Student: The target is a bacterial toxin.

Target sequence: MRFNWNNEKNEKLKKTRGISFEDIVIAAENGNILDILENKSKEYKNQVILAVKFKNYIYAVPTVITENEFFLKTIFPSRKLTAKYLN

Starting minibinder: QEQEEEEDEGEEEAAEEDEEEMLEEMREVVREAVRNGSRSLREAQRRFTYIFLRFALRYLGNRRIRRRFRRLYLRGLRVLERRVRAAQRRRQ

This is the structural model for those sequences.
């Protein structure tokens, strides 16, 4: 079991959002993956949302789960998750 | 209003069994990391996260149970760090 991702998406995230999938790995190493939640999208039943603490904010990380990996799709900040997990 | 004295086989019973399994998996990771020294600490920390997520997935509808798993995982991280660092000191 391991984290994986699309490298081109990762480079775009670094440039446009100042956060990367490597930051999610570091969060995992530091105990900052706070929860795992259902993805409400009906099209993607195998996807979950990782609630990840980074720089005092919570990011949502849509993730596809297979037998051997957590495939990280993207990273976006979440006001809703920040209110739920940091107050 | 007399109730049978039966073991409750609901979600709580399953969670207790899963907690024991989770602890055993984490103990095995600690044993391997102690044997392999400091180069393995970051890898062991990631493996703890994978263990936490795998058990938490079983309880997507129950945040209270996922919170219990997270507490075990965080305590385990502290134990892991202490054990690996103590083993490093004994080797020096």

All structures and binding outcomes here are computed predictions, not measurements. How does L53K fare?

Tutor: It ranks far worse than its parent, the starting design. Leu53, in binder helix 2, sits against the target's Phe3, Ile36, Leu50 and Phe70. With lysine, the binder adopts another pose, where residue 53 meets target Tyr44. Burying a charge in that hydrophobic patch is probably too costly.

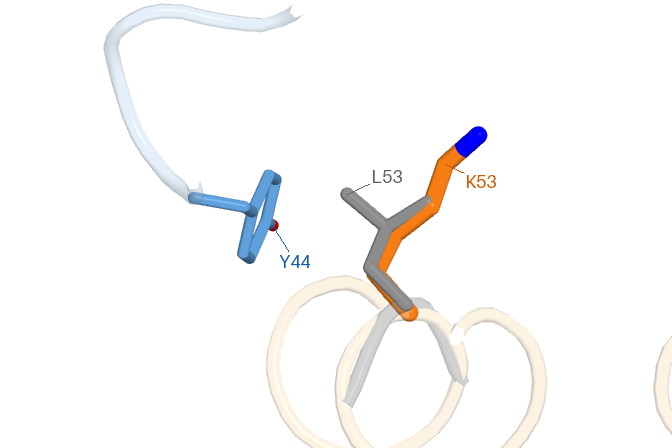
L53K near target Tyr44, with the old binder laid onto the new pose; the old side chain is gray, the new one orange and target residues blue. In every panel, a dashed line is a polar contact in that particular model; only those that persist from model to model count as bonds in the text.

Student: What about Q45R?

Tutor: It ranks about the same, so the parent stays. Either side chain lies against target Glu29 from helix 2. Binder Arg42 gains a salt bridge to that glutamate, but other contacts drop away.

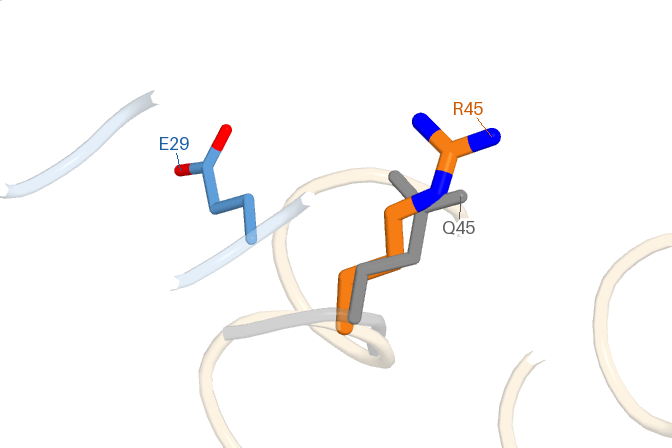
Q45R beside target Glu29.

Student: And E5Q, A14L and Q45K together?

Tutor: That design ranks worse. The two helix 1 positions have no lasting target contact before or after, and Lys45 still touches target Glu29. Contacts shift elsewhere, but they don't explain the decline or single out a mutation.

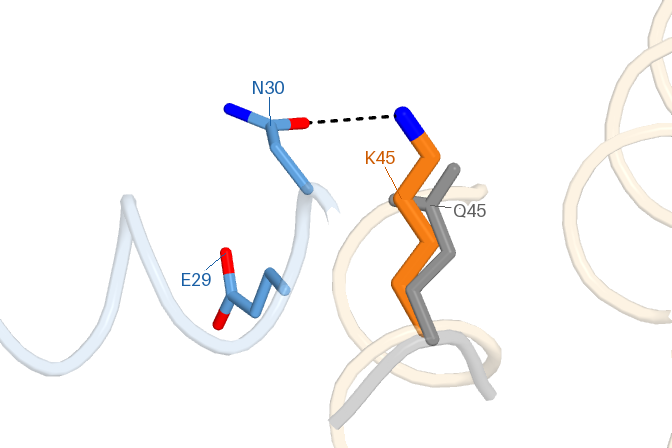
Q45K with target Glu29 and Asn30.

Student: What happens with L53E, L57K and R66I?

Tutor: The design ranks far worse, and no reliable pose emerges. In the parent, Leu53 and Leu57 cover hydrophobic target residues including Ile36 and Ile65, while Arg66 in helix 3 pairs with target Asp35. Charging the leucine positions and removing that pair could both contribute.

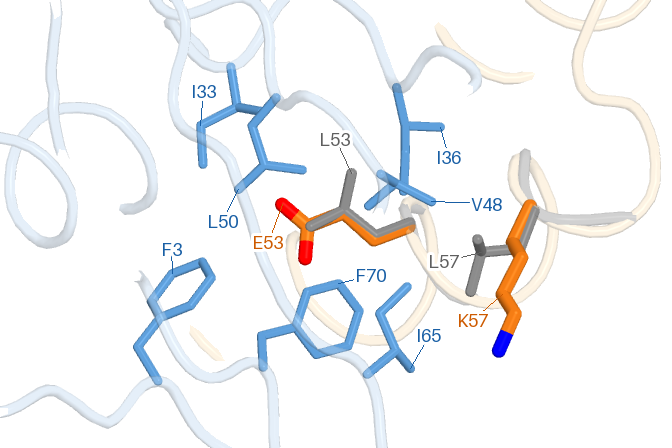
L53E and L57K laid onto the parent's pose, near target Phe3, Ile36, Ile65 and Phe70.

Student: How do R42K, R46H and R70K do?

Tutor: Together they are predicted to be very harmful. Lys42 still touches target Glu29, but His46 offers it a hydrogen bond where arginine makes a salt bridge. Lys70 stays against target Leu34 yet loses the hydrogen bond to the target's Gly31 backbone. Either loss may matter.

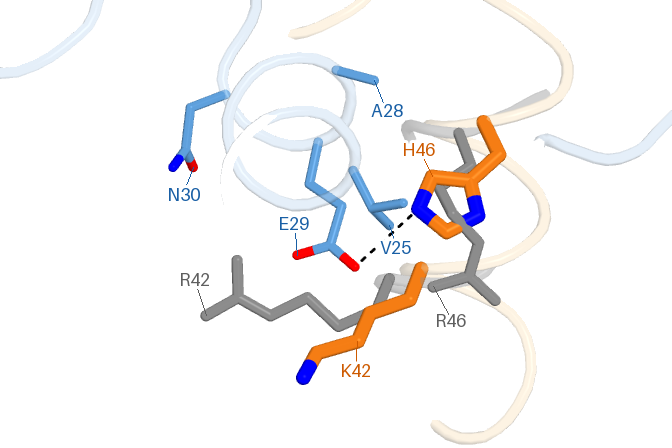
R46H and R42K near target Val25, Ala28, Glu29 and Asn30.

Student: What does L53V do?

Tutor: It ranks worse. Valine keeps target Ile36 and Phe70 but misses Phe3 and Leu50, and binder Tyr50 also loses its hold on Phe3. Being hydrophobic seems insufficient here without leucine's reach.

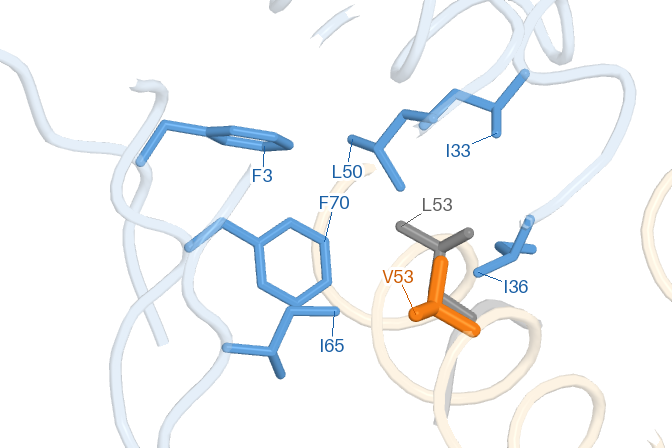
L53V among target Phe3, Ile36, Leu50 and Phe70.

Student: And R66T?

Tutor: It is predicted to bind much more weakly. Arg66 forms a salt bridge with target Asp35 and a hydrogen bond to the target's Ile36 backbone. Threonine, short and neutral, makes no persistent contact. The starting design remains the parent.

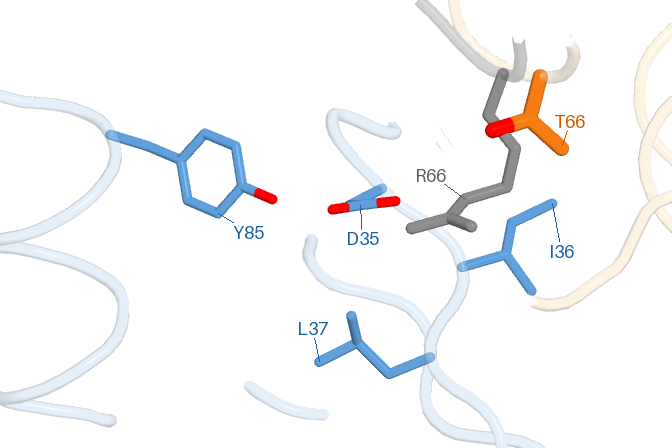
R66T with target Asp35, Ile36, Leu37 and Tyr85.

Student: What comes of L74Q?

Tutor: It ranks better and becomes the parent. Leu74 in helix 3 only grazes target Gly31, whereas glutamine rests against it and hydrogen-bonds to its backbone. Binder Arg70 gives up its own bond there. An amide probably suits this exposed backbone better than a hydrocarbon does.

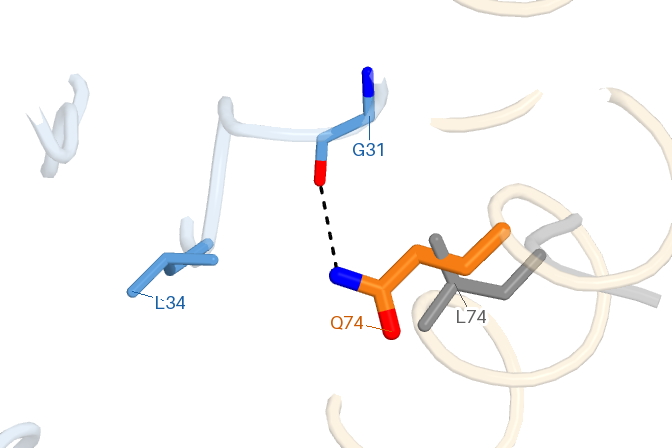
L74Q beside target Gly31 and Leu34.

Student: How about R46A, L60Y and R63E?

Tutor: That combination ranks far worse. Ala46 loses arginine's contact with target Val25 and its salt bridge to Glu29. In the binder's loop, Tyr60 retains target Leu37 and Glu38 but not Ile36. Glu63 escapes the like charge of target Lys84, but forfeits a bond to its backbone and sits near the negative Asp35. Any of these could be costly.

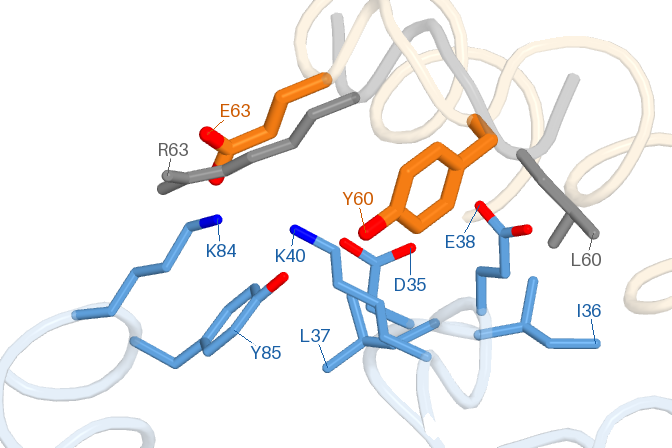
L60Y and R63E near target Asp35, Ile36, Leu37, Glu38 and Lys84.

Student: What about E32R, Y50V and Y73W?

Tutor: The set is predicted to be harmless, with no advantage, so the parent stays. Binder position 32 has no regular target contact either way. Val50 keeps target Met1 and Phe70 but loses Arg2 and Phe3. Trp73 lies against target Ala28, Gly31 and Ile33 without tyrosine's backbone hydrogen bonds. The effects may be small or may cancel.

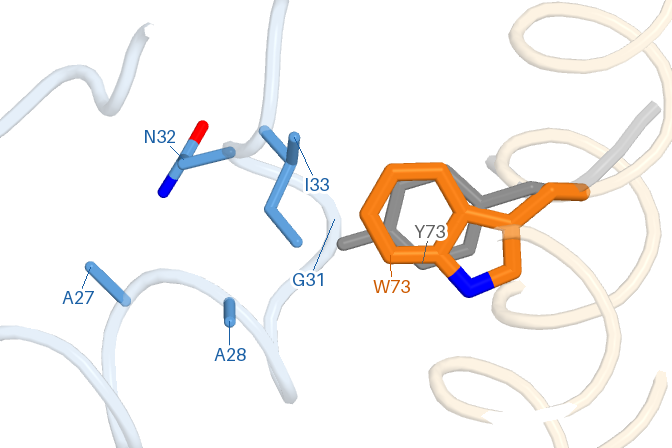
Y73W near target Ala28, Gly31 and Ile33.

Student: How does Q45R fare on this parent?

Tutor: Here it ranks better, and it is carried forward with L74Q. Residue 45 still just touches target Glu29, while binder Leu53 gains target Ile33 and binder Tyr73 gains a bond to the target's Asn32 backbone. A positive charge near glutamate is plausibly useful, but the same mutation is neutral in the starting design, so the benefit seems to depend on context.

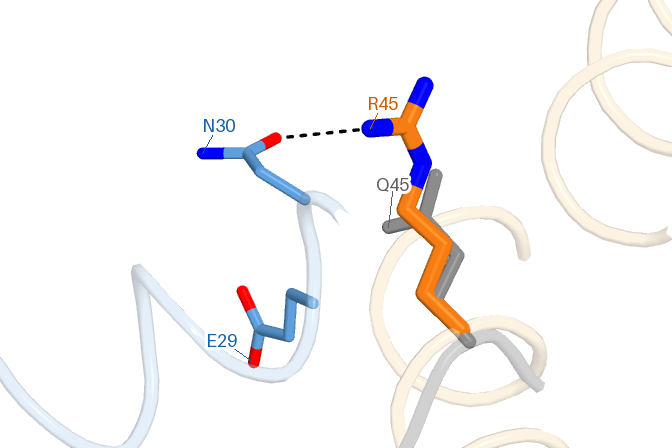
Q45R with target Glu29 and Asn30.

Student: And Q1D?

Tutor: The ranking is essentially unchanged, and the mutation isn't kept. The binder's first residue has no stable contact with the target in either form.

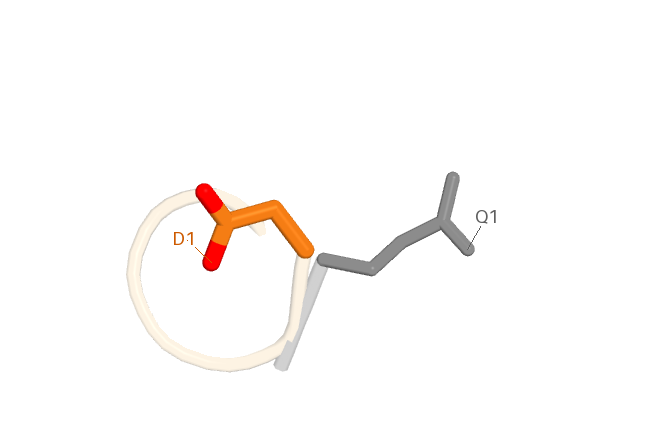
Q1D, with no target residue close enough to draw.

Student: What does Y73W do alone?

Tutor: It is predicted to be harmless, though the parent keeps tyrosine. Tyr73 in helix 3 hydrogen-bonds to the target backbone at Ala28, Asn32 and Ile33. Tryptophan loses those bonds but lies against Ala28 as well as Gly31 and Ile33, so its broader ring may compensate.

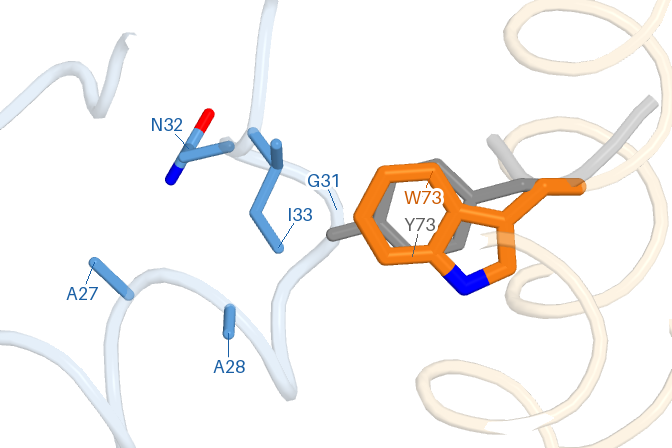
Y73W alongside target Ala27, Ala28, Gly31, Asn32 and Ile33.

Student: How does R66M compare?

Tutor: It ranks far worse. Methionine only brushes target Asp35 and Ile36, making neither the salt bridge nor the backbone bond. Taken with R66T, this suggests that length can't replace arginine's charged, hydrogen-bonding tip.

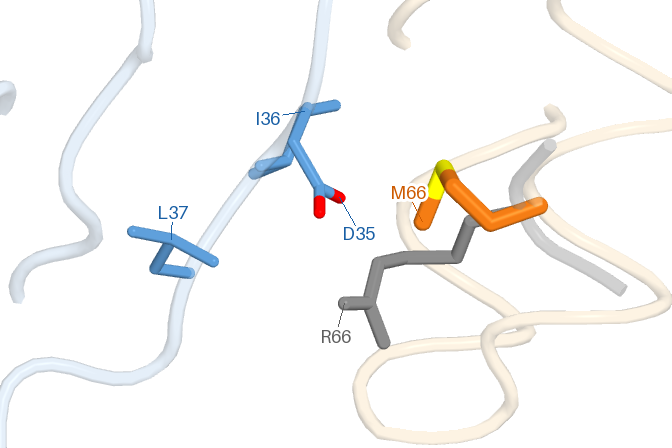
R66M near target Asp35, Ile36 and Leu37.

Student: What about R45L, Y50A and R91A?

Tutor: Predicted binding is much weaker. Leu45 still touches target Glu29 but offers no opposite charge. Ala50 keeps target Met1 and Phe70 while losing Arg2 and Phe3, and binder Tyr73 loses some backbone bonds. Position 91 stays off the interface, making the other two mutations likelier causes, though neither is isolated.

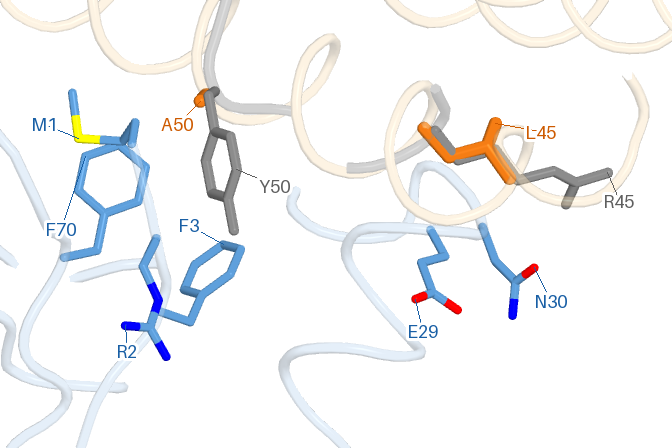
Y50A and R45L with target Met1, Arg2, Phe3, Glu29 and Phe70.

Student: And R70L?

Tutor: It is predicted to be very harmful. Leucine preserves the contact with target Leu34 but can't hydrogen-bond to its backbone as Arg70 does in this parent. Binder Phe52 and Leu53 also lose target Ile33. That polar link may help seat the neighbouring helix too.

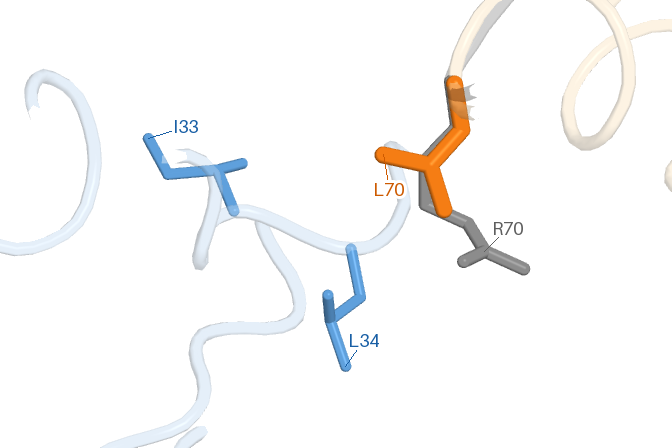
R70L beside target Ile33 and Leu34.

Student: What happens with T49A, Y50V and F52Y?

Tutor: The design ranks better, and all three helix 2 mutations enter the parent. Ala49 still touches target Phe3 and Ala28, without threonine's backbone bond. Val50 touches target Met1 and Phe3, giving up Arg2, Phe70 and the bond to Phe3's backbone. Tyr52 stays against target Ile33 and adds a bond to its backbone, and binder Arg54 reaches Met1. The new hydroxyl is a plausible benefit, but it isn't tested alone.

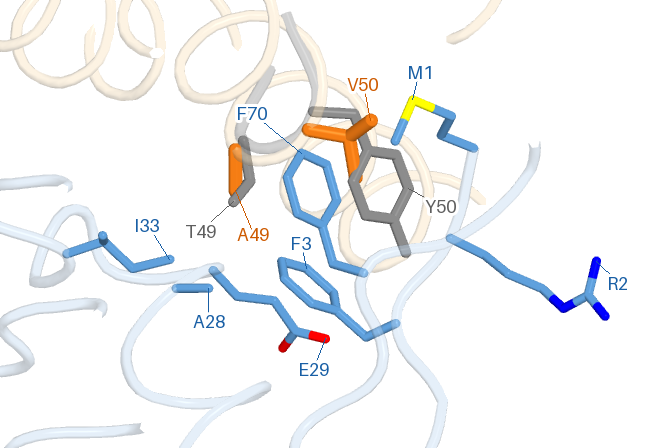
Y50V and T49A near target Met1, Phe3, Ala28 and Phe70.

Student: What does A49L do?

Tutor: It ranks far worse. Leucine adds target Glu29 and Ile33 to alanine's contacts, but binder Arg42, Arg46 and Val50 stop resting against target Glu29, Val25 and Phe3, respectively. The bulkier residue probably wedges into a tight spot and displaces its neighbours.

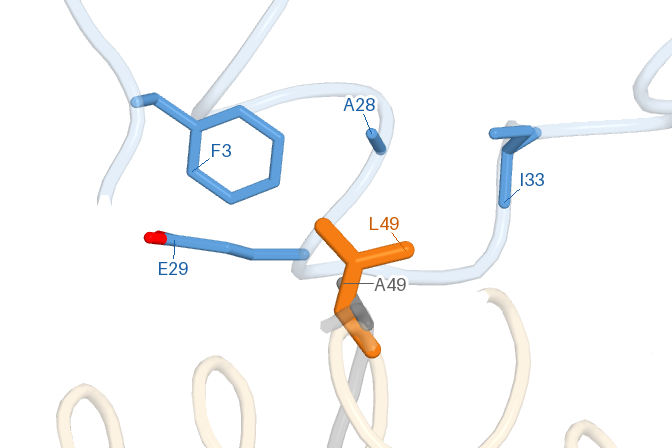
A49L among target Phe3, Ala28, Glu29 and Ile33.

Student: And L53H?

Tutor: It ranks far worse, and the binder can't be placed with confidence. Leu53 nestles among target Phe3, Ile33, Ile36, Leu50 and Phe70, a site that a polar, rigid ring probably fits poorly.

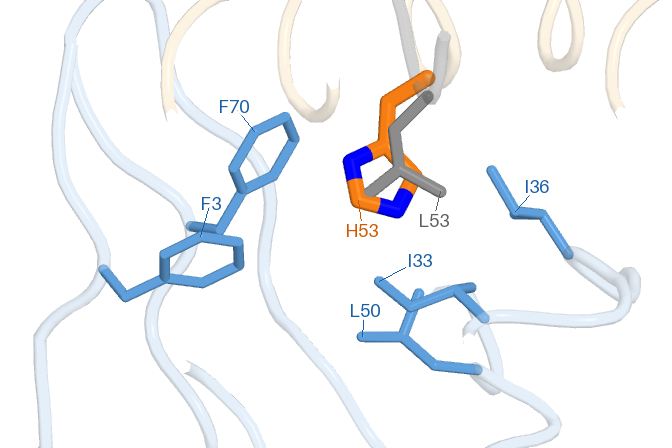
L53H with target Phe3, Ile33, Ile36, Leu50 and Phe70.

Student: Which design is best overall?

Tutor: The one carrying Q45R, T49A, Y50V, F52Y and L74Q. It ranks far better than the start, and its interface is confidently predicted.

Its sequence: QEQEEEEDEGEEEAAEEDEEEMLEEMREVVREAVRNGSRSLREARRRFAVIYLRFALRYLGNRRIRRRFRRLYQRGLRVLERRVRAAQRRRQ

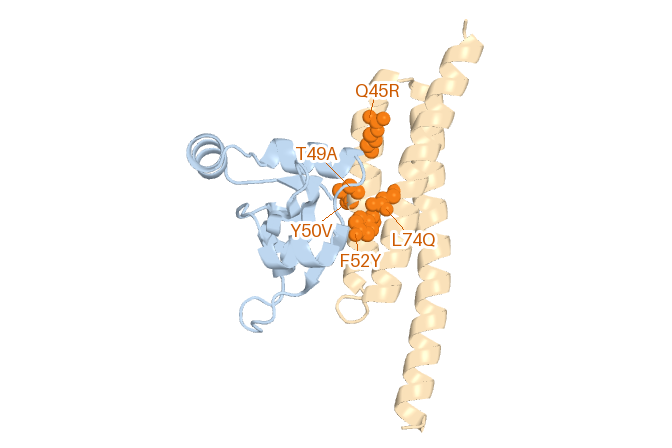
The final complex, with the target pale blue, the binder pale orange and side chains that differ from the start as orange spheres.

Student: What does this target want from a binder?

Tutor: The predictions favor a hydrophobic centre surrounded by salt bridges and backbone hydrogen bonds. Leucine at binder position 53 fills the patch around target Phe3, Ile36 and Phe70. Arginines at 66 and 70 engage target Asp35 and the nearby backbone, and glutamine at 74 bonds to target Gly31. Position 73 accepts tyrosine or tryptophan.

They also favor arginines at binder positions 42, 45 and 46 around target Glu29, though the evidence for 42 and 46 comes from combined mutations, and the gain at 45 depends on context. Binder Ala49, Val50 and Tyr52 are favored as a set. The predictions argue against charged, polar or shorter residues at 53, a bulky one at 49, and replacements at 66 or 70 that give up arginine's polar contacts.